# A helical minibinder against an ECF sigma factor

The starting design was a 94-residue minibinder that laid two helices against an RNA polymerase sigma-70 factor of the ECF subfamily, from Chitinophagaceae. All structures and outcomes here were computed rather than measured, and real binding may differ.

Target sequence: MDYSDTLLVQRLKEGDVNAYDELFLKYHKPLCLNAFWLLKDEAEASDLVQTFFLDIWDKKLYLHFNGEIKGYLFQSVRNRCLTFLKKRKTEQENKNAFTQLQDDACLPGLDERSPDYYKQVLAAIDDMATQKKSALQMVYIQGKRYQEAADEMGISINSFKTHLKRGLKVLRLTFVSKGY

Starting binder: SEAKLERIIRNFKKFKRNAGGFLINLEESMGETSKDIKEAEEAAKGGDPDDLKELKDLREEYAEIEQIYKDLLKLYKKQVKNYEKAIREEAAKL

The two are predicted to dock like this:
Amino acid sequence: MDYSDTLLVQRLKEGDVNAYDELFLKYHKPLCLNAFWLLKDEAEASDLVQTFFLDIWDKKLYLHFNGEIKGYLFQSVRNRCLTFLKKRKTEQENKNAFTQLQDDACLPGLDERSPDYYKQVLAAIDDMATQKKSALQMVYIQGKRYQEAADEMGISINSFKTHLKRGLKVLRLTFVSKGY
Amino acid sequence: SEAKLERIIRNFKKFKRNAGGFLINLEESMGETSKDIKEAEEAAKGGDPDDLKELKDLREEYAEIEQIYKDLLKLYKKQVKNYEKAIREEAAKL
Repeated sequence: MDYSDTLLVQRLKEGDVNAYDELFLKYHKPLCLNAFWLLKDEAEASDLVQTFFLDIWDKKLYLHFNGEIKGYLFQSVRNRCLTFLKKRKTEQENKNAFTQLQDDACLPGLDERSPDYYKQVLAAIDDMATQKKSALQMVYIQGKRYQEAADEMGISINSFKTHLKRGLKVLRLTFVSKGY
Repeated sequence: SEAKLERIIRNFKKFKRNAGGFLINLEESMGETSKDIKEAEEAAKGGDPDDLKELKDLREEYAEIEQIYKDLLKLYKKQVKNYEKAIREEAAKL
């Protein structure tokens, strides 16, 4: 525990504006650097951290501080960055919905250095007969429930489960026979 | 370089989402099959050959999913370690 932070929190709870300024000066730059690593945009990182400090004062978040303020500050900024990235991704996906049929983003391998086993999983599925391929793709790649997938394929749920079971067995044998 | 590091981090996030999602979906299937096994065990207490066959078939299904899950989880963990190593090595160059 940072001893000076304990005193800083006590002064904040007493409404000391100078304590708020000291908190900002101590943590603003490290928090911006941490946010930049997540957002990859200096202006967005700076804006996010500045908004966070305004919230601390306006919403009196310091009343909930309990002496582990450094961990709280970094975790709070990280959470806000993750929320911001999620929101930005959703907005970009909505914008891209007009121009793209499907976002089945294949995993790129590690840059240059490692075989990507998941590319081999996807290739093995792609080489299967249509019904096994469709069943594995809908459930294990797209995350659909069995009934939803069966309906989309136009078959009974029991027929769907049979295709899925057979597809899993082919996939399993493929990896066992190749020594993965 | 800083651009290469950012690319590796982005690829790591995509890998976790897609390959991790596949593992989560396998876990969900194992959970659903486990519930079906519990119900089939109750139904098979009477010794009916059809109920015993259903129970055997469900247990075989679970074992197939479980084996695939274990094999892919091992590969997933290895690939995560490879990404983490690549990130550390590239970050050290900055």

On the binder's first helix, Phe22 sat in a hydrophobic patch formed by target Tyr118, Val121, Ile125, Tyr140 and Ile141. Binder Asn25, Leu26 and Ser29 gathered around target Tyr140, and binder Glu32 paired with target Arg145. From the second helix, Ile65 met target Leu168 and Ile68 met target Arg172, while Leu72, Leu75, Tyr76 and Gln79 lined up along target Tyr117.

## The hydrophobic patch and its rim

Swapping in Lys4Arg and Phe22Thr left the design a far weaker predicted binder. Binder Lys4 had sat near the like charge of target Arg113, and Phe22 had occupied the hydrophobic patch; the candidate could not be placed reliably. Trading a large ring for a small polar side chain was the likelier cause, though the mutations were not separated. The starting design remained the parent, the best design so far on which each candidate was built.

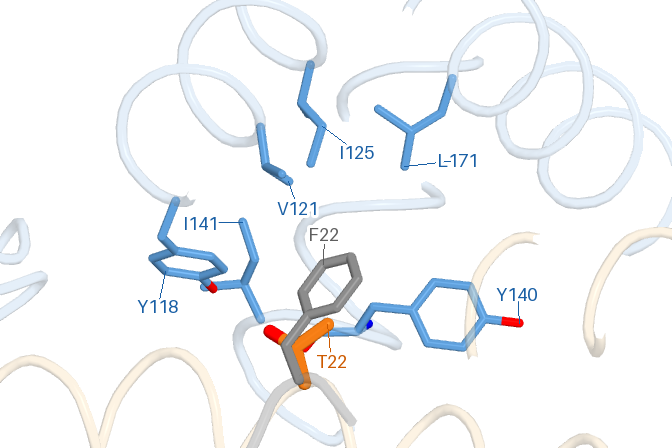
Phe22Thr laid onto the parent's pose, with the old side chain gray, the new one orange, and target Tyr118, Val121, Ile125, Tyr140, Ile141 and Leu171 blue. Each close-up shows one of several predicted models, with close polar atoms joined by dashes; the description keeps to bonds found in a majority of the models.

The Glu28Arg candidate was predicted to bind far more strongly than the parent. The glutamate had no steady partner, whereas the arginine hydrogen-bonded to the backbone of target Gly143 and lay against target Arg145 despite their shared charge. The binder shifted, its Arg17 forming a salt bridge with target Asp47 and its Ile24 reaching target Leu54, so the gain may have been spread across the interface. This candidate became the parent.

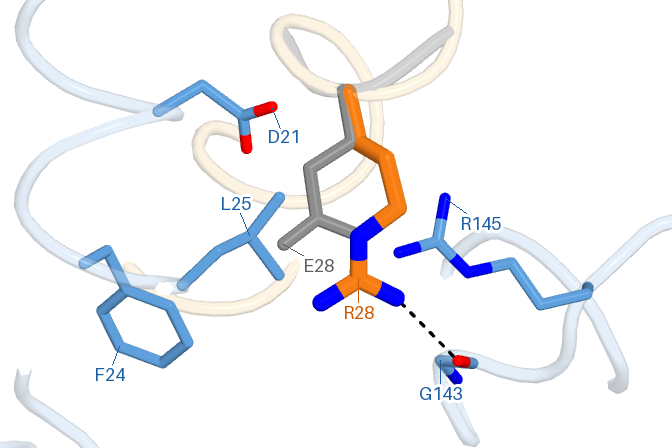
Glu28Arg, with the old binder laid onto the new pose, near target Asp21, Phe24, Gly143 and Arg145.

Engineered into that parent, Gln79Phe loosened predicted binding sharply. The glutamine had rested against target Tyr117, and with phenylalanine no dependable pose emerged. A rigid ring may have been too bulky there, even beside an aromatic partner.

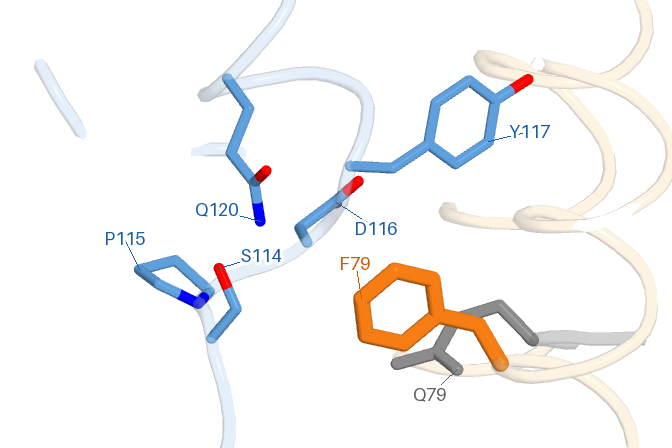
Gln79Phe beside target Pro115, Asp116, Tyr117 and Gln120.

For Glu27Asp, the modelled interface bound about as well as before. The shorter acid gave up its contact with target Tyr20, while a shift in pose brought binder Leu75 onto target Phe175. Either the lost contact mattered little or the new one offset it. The parent kept Glu27.

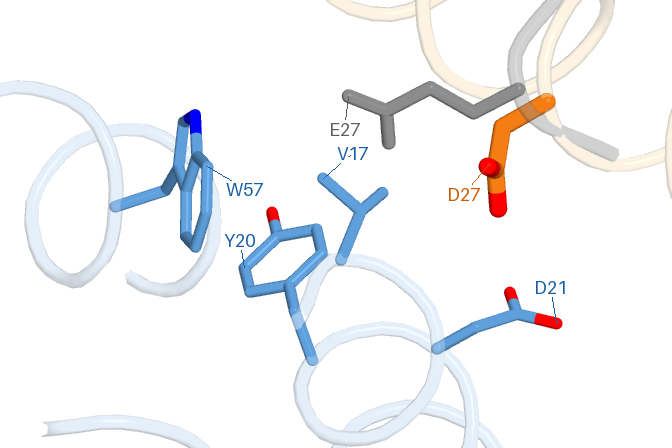
Glu27Asp near target Val17, Tyr20, Asp21 and Trp57.

Introducing Gly21Glu made for a much weaker binder in the prediction. The glycine had only grazed target Gln50, Leu54 and Tyr140, and the glutamate merely brushed target Tyr140 and Ile141. As the pose moved, binder Ile24 came off target Leu54 and binder Arg28 off target Arg145. Having no side chain here probably let the helix sit close.

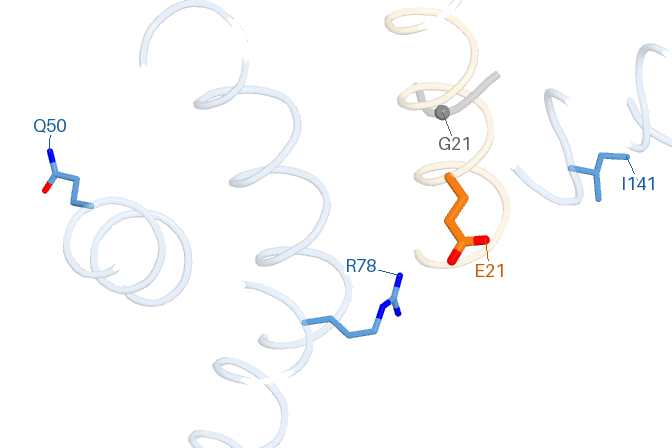
Gly21Glu with target Gln50, Arg78 and Ile141.

With Arg10Lys, computed binding was about as strong as the parent's. The arginine had skimmed target Asp104, and the lysine found no lasting partner. The pose shifted, losing contacts that included the bridge from binder Arg17 to target Asp47, while binder Leu75 gained target Phe175. The contacts do not explain why those losses cost so little. The mutation was not kept.

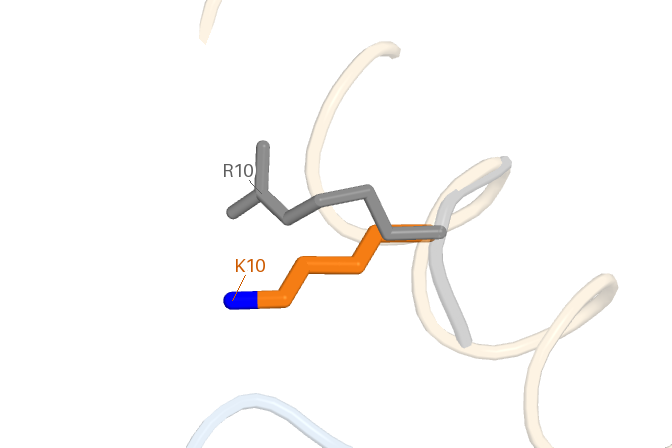
Arg10Lys, with the old binder laid onto the new pose and no target residue close enough to draw.

## Around target Tyr140 and along the helices

The Ile68Asp mutation greatly loosened modelled binding. The isoleucine had packed against target Leu168 and Arg172. The aspartate still touched Leu168 and hydrogen-bonded to target Tyr140, but with the binder in a different pose. A hydrogen bond was probably poor compensation for putting a charge into largely nonpolar packing.

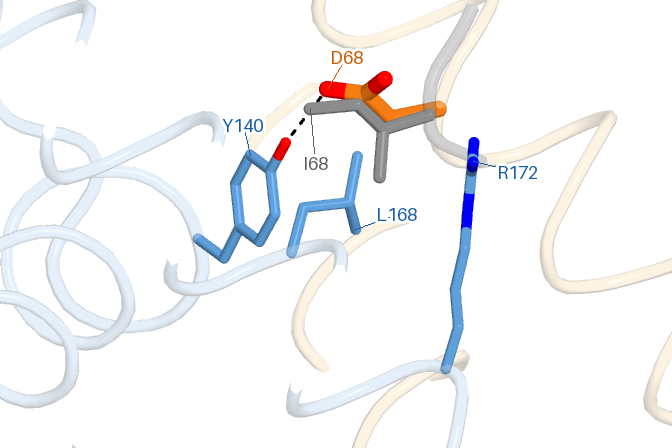
Ile68Asp, with the old binder laid onto the new pose, near target Tyr140, Leu168 and Arg172.

For Leu26Ala, the interface was predicted to bind far worse. Both side chains touched target Tyr140, and binder Tyr83 even gained a contact with target Leu110, so the contacts alone do not explain the drop. Presumably a methyl group covered much less of the tyrosine ring than leucine had.

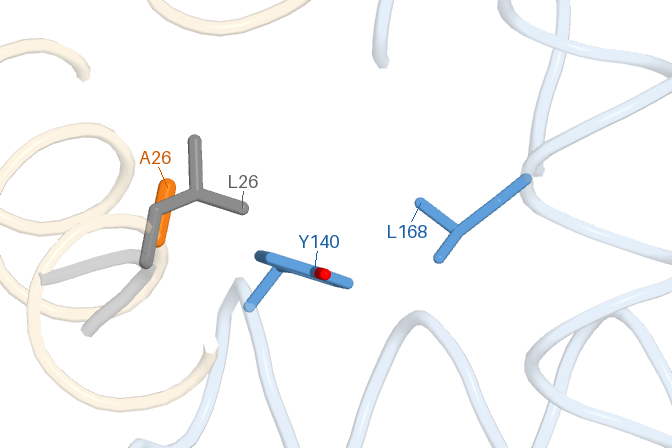
Leu26Ala beside target Tyr140 and Leu168.

Swapping in Lys16Tyr and Phe22Val gave a far weaker predicted binder. Binder Lys16 had formed a salt bridge with target Asp55, and Phe22 had spanned the hydrophobic patch; the candidate had no trustworthy placement. Valine may have been too short for the patch, although removing the charge could also have contributed.

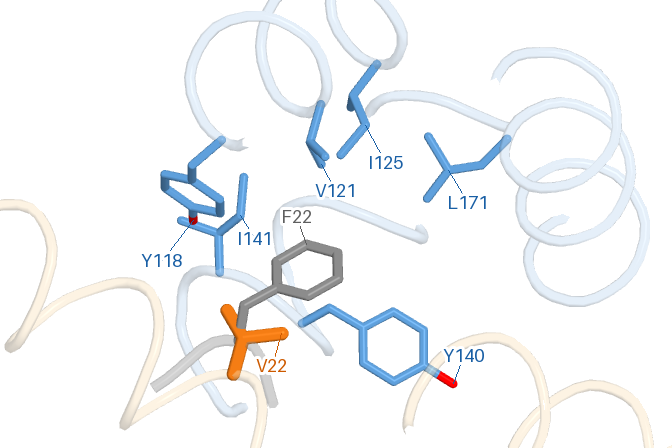
Phe22Val laid onto the parent's pose, among target Tyr118, Val121, Ile125, Tyr140 and Ile141.

The candidate carrying Arg17Tyr and Gln79Pro was computed to bind much less strongly than the parent. The arginine had paired with target Asp47 and the glutamine had leaned on target Tyr117, and without them no convincing complex formed. Tyrosine cannot make that salt bridge and proline tends to disrupt a helix, so either could have been responsible.

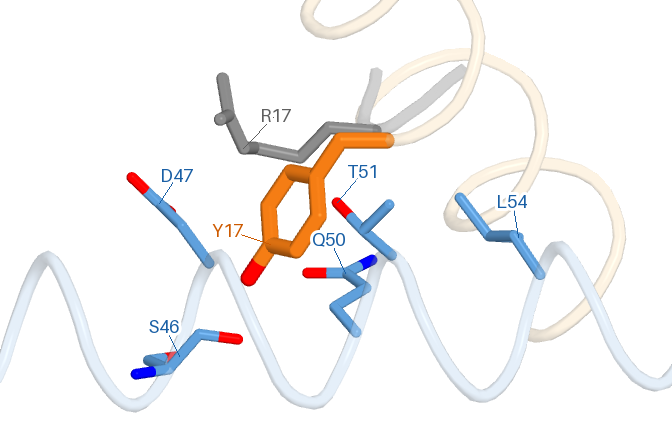
Arg17Tyr laid onto the parent's pose, near target Asp47, Gln50, Thr51 and Leu54.

## The target surface from Lys161 to Leu168

Built into the parent, which still carried only Glu28Arg, Glu61Leu tightened predicted binding. The glutamate had made no steady contact, but leucine settled against target Lys161, Leu164 and Lys165. Lysine has a long hydrocarbon stem, which probably made this basic-looking spot a good seat for a nonpolar group. Elsewhere, binder Arg28 moved its packing from target Arg145 to Phe24, and binder Ile68 left target Leu168. The mutation was carried forward.

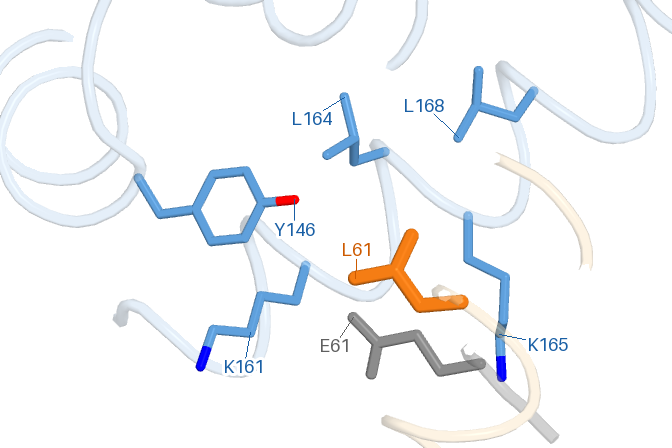
Glu61Leu with target Tyr146, Lys161, Leu164, Lys165 and Leu168.

For Leu61Arg, the computed interface bound far worse. The packing on target Lys161, Leu164 and Lys165 gave way to a complex too uncertain to interpret. A positive charge between those lysines would probably be repelled, besides spoiling the nonpolar fit.

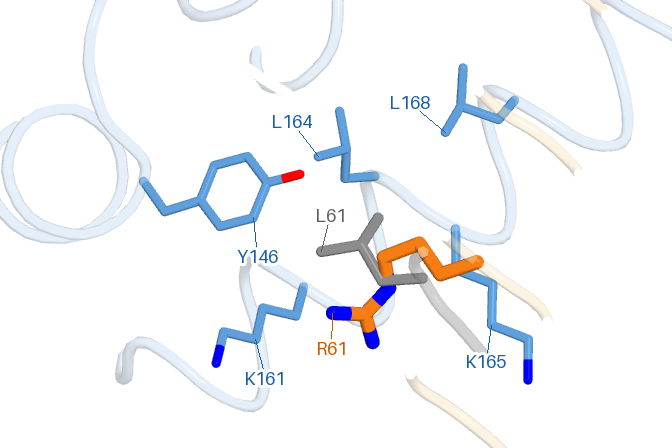
Leu61Arg near target Lys161, Leu164 and Lys165.

## The aromatic centre and its flanks

Putting in Phe22Tyr and Leu23Gln left a much weaker binder in the model. Of the hydrophobic patch, binder Tyr22 retained only target Ile141, while neither side chain at position 23 had a steady contact. The pose shifted, separating binder Asn18 from target Tyr118 and breaking the bridge from binder Arg17 to target Asp47. A poorly accommodated hydroxyl was a plausible cause, but the glutamine could not be cleared.

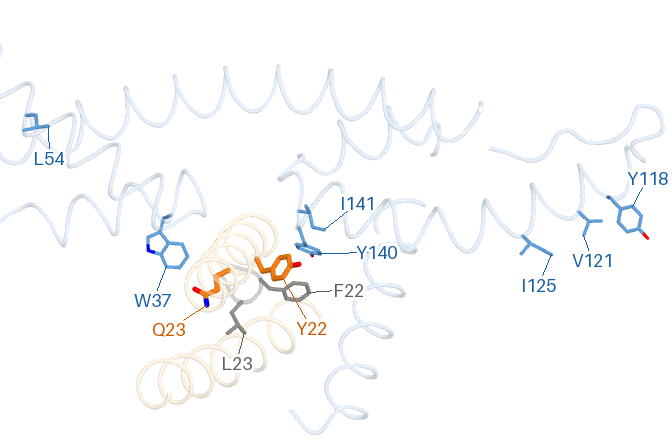
Phe22Tyr and Leu23Gln with target Leu54, Tyr118, Val121, Tyr140 and Ile141.

The Leu72Pro candidate was predicted to bind less strongly than the parent. Leucine had touched target Tyr117, Val121 and Phe175, whereas proline reached only Tyr117. Binder Phe22 also lost target Ile125 and Ile141, suggesting that a distorted second helix disturbed the first. New contacts, including a salt bridge from binder Lys38 to target Asp16, did not make up the difference.

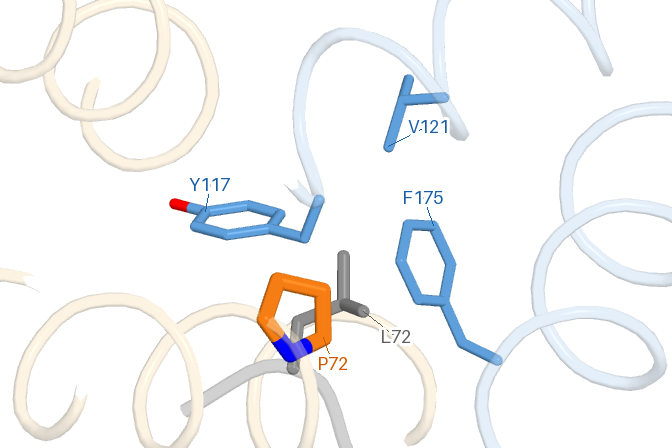
Leu72Pro beside target Tyr117, Val121 and Phe175.

Together, Ala19Phe and Tyr76Leu roughly preserved modelled binding. Binder Phe19 kept the alanine's contact with target Tyr118 and added Val121, while Leu76 lost the tyrosine's light touch on target Leu54 and Tyr117. In the shifted pose, binder Phe15 left target Tyr117 and binder Arg17 lost its salt bridge. Gains and losses may have cancelled, and the parent stayed.

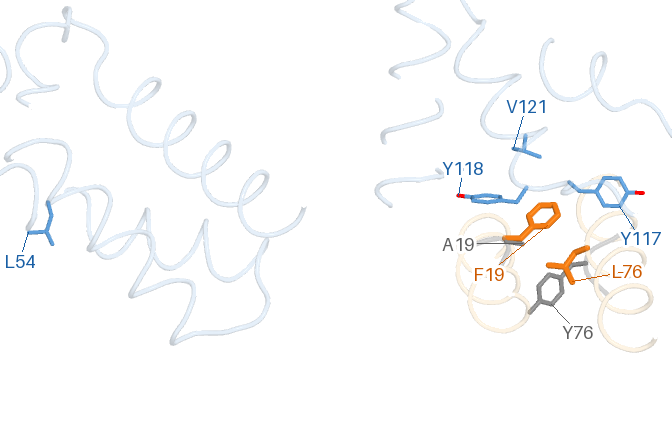
Ala19Phe and Tyr76Leu with target Leu54, Tyr117, Tyr118 and Val121.

For Leu61Val, the predicted interface bound much as before. Valine held on to target Lys165 but fell short of Lys161 and Leu164. Elsewhere, binder Phe15 gained target Asp116 and binder Leu75 lost target Phe175. A smaller nonpolar side chain apparently sufficed here, though the parent retained leucine.

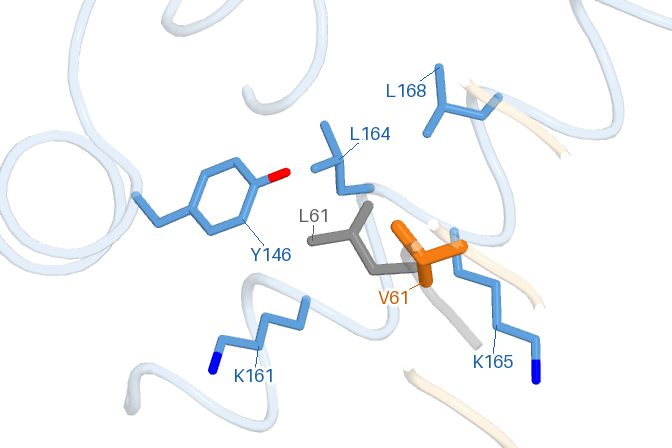
Leu61Val near target Lys161, Leu164, Lys165 and Leu168.

Swapping in Asn18Phe and Leu23Val left an about equally good predicted binder. Binder Phe18 still lay against target Tyr118, without the earlier backbone hydrogen bond, and Val23 picked up target Leu54. The binder's backbone gained hydrogen bonds to target Gln50, but its Phe15 and Phe22 lost target Tyr117 and Tyr118, respectively. It looked like an even trade, and neither mutation was kept.

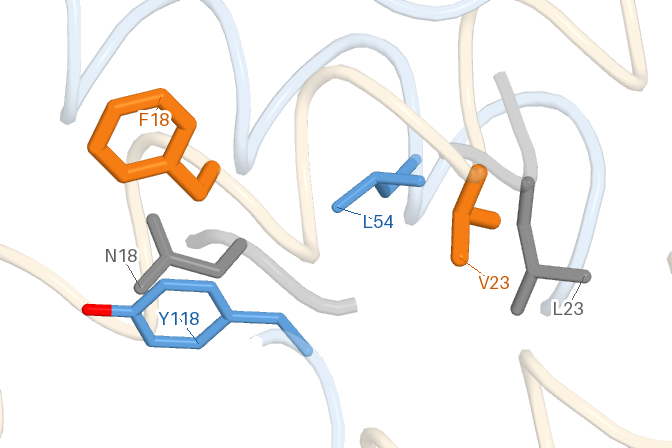
Asn18Phe and Leu23Val beside target Leu54 and Tyr118.

The candidate with Glu27Ile and Ile68Leu was computed to bind more strongly than the parent. In that parent, Glu27 had rested on target Trp57; isoleucine met both Trp57 and Tyr20, a plausible match of nonpolar side chain to aromatic rings. Binder Leu68 kept target Leu171 but let go of Arg172, and binder Leu23 gained target Leu54. Neither mutation was tried alone, so the credit belongs to the pair, and both were kept.

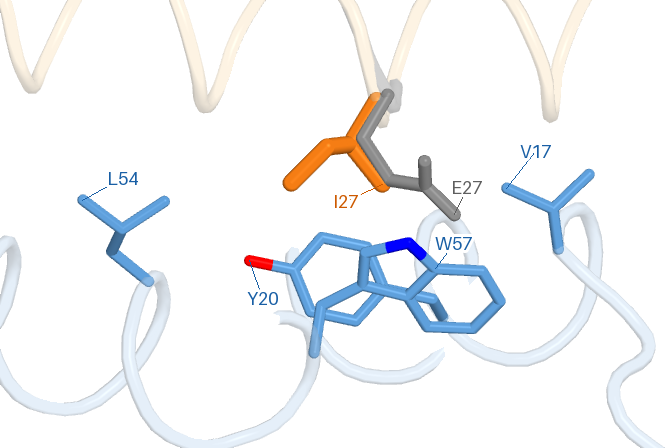
Glu27Ile with target Val17, Tyr20, Leu54 and Trp57.

## The whole interface

The best design overall carried Glu27Ile, Glu28Arg, Glu61Leu and Ile68Leu. It was predicted to bind far better than the start, with a confidently modelled interface.

Final binder: SEAKLERIIRNFKKFKRNAGGFLINLIRSMGETSKDIKEAEEAAKGGDPDDLKELKDLRELYAEIEQLYKDLLKLYKKQVKNYEKAIREEAAKL

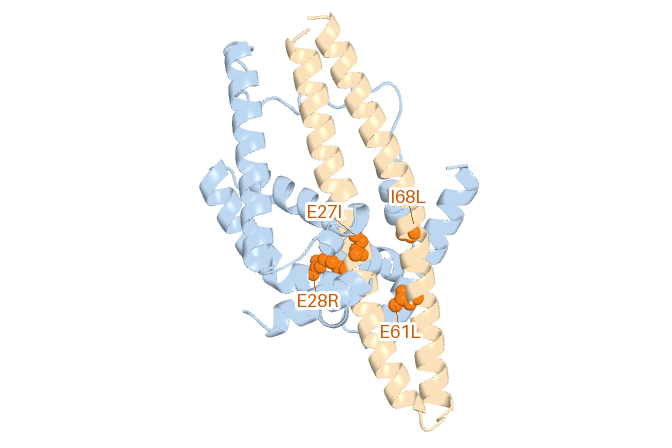
The final complex, with the target pale blue, the binder pale orange and the side chains that differ from the start as orange spheres.

The predictions favored a well-filled nonpolar centre: binder Phe22 in the patch around target Val121 and Ile125, Leu26 on target Tyr140, an aliphatic side chain at 68 by target Leu171, and Leu72 against target Tyr117 and Phe175. The case for Phe22 was consistent, though it rested on paired mutations. On the flanks, they favored leucine or valine at binder position 61, against the target's lysines, and isoleucine at 27, on target Tyr20 and Trp57, at least in company with binder Leu68. Arginine was strongly preferred to glutamate at binder position 28, where it ended up paired with target Asp21 and lying on Phe24.

Binder positions 10, 18, 19, 23 and 76 each tolerated a substitution without predicted gain. The changes to avoid were shrinking or adding polarity to the binder's side chain at 22, trimming 26 to alanine, putting charge at 61 or an acid at 68, replacing Gly21 with glutamate or Gln79 with a bulky ring, and placing proline in the second helix.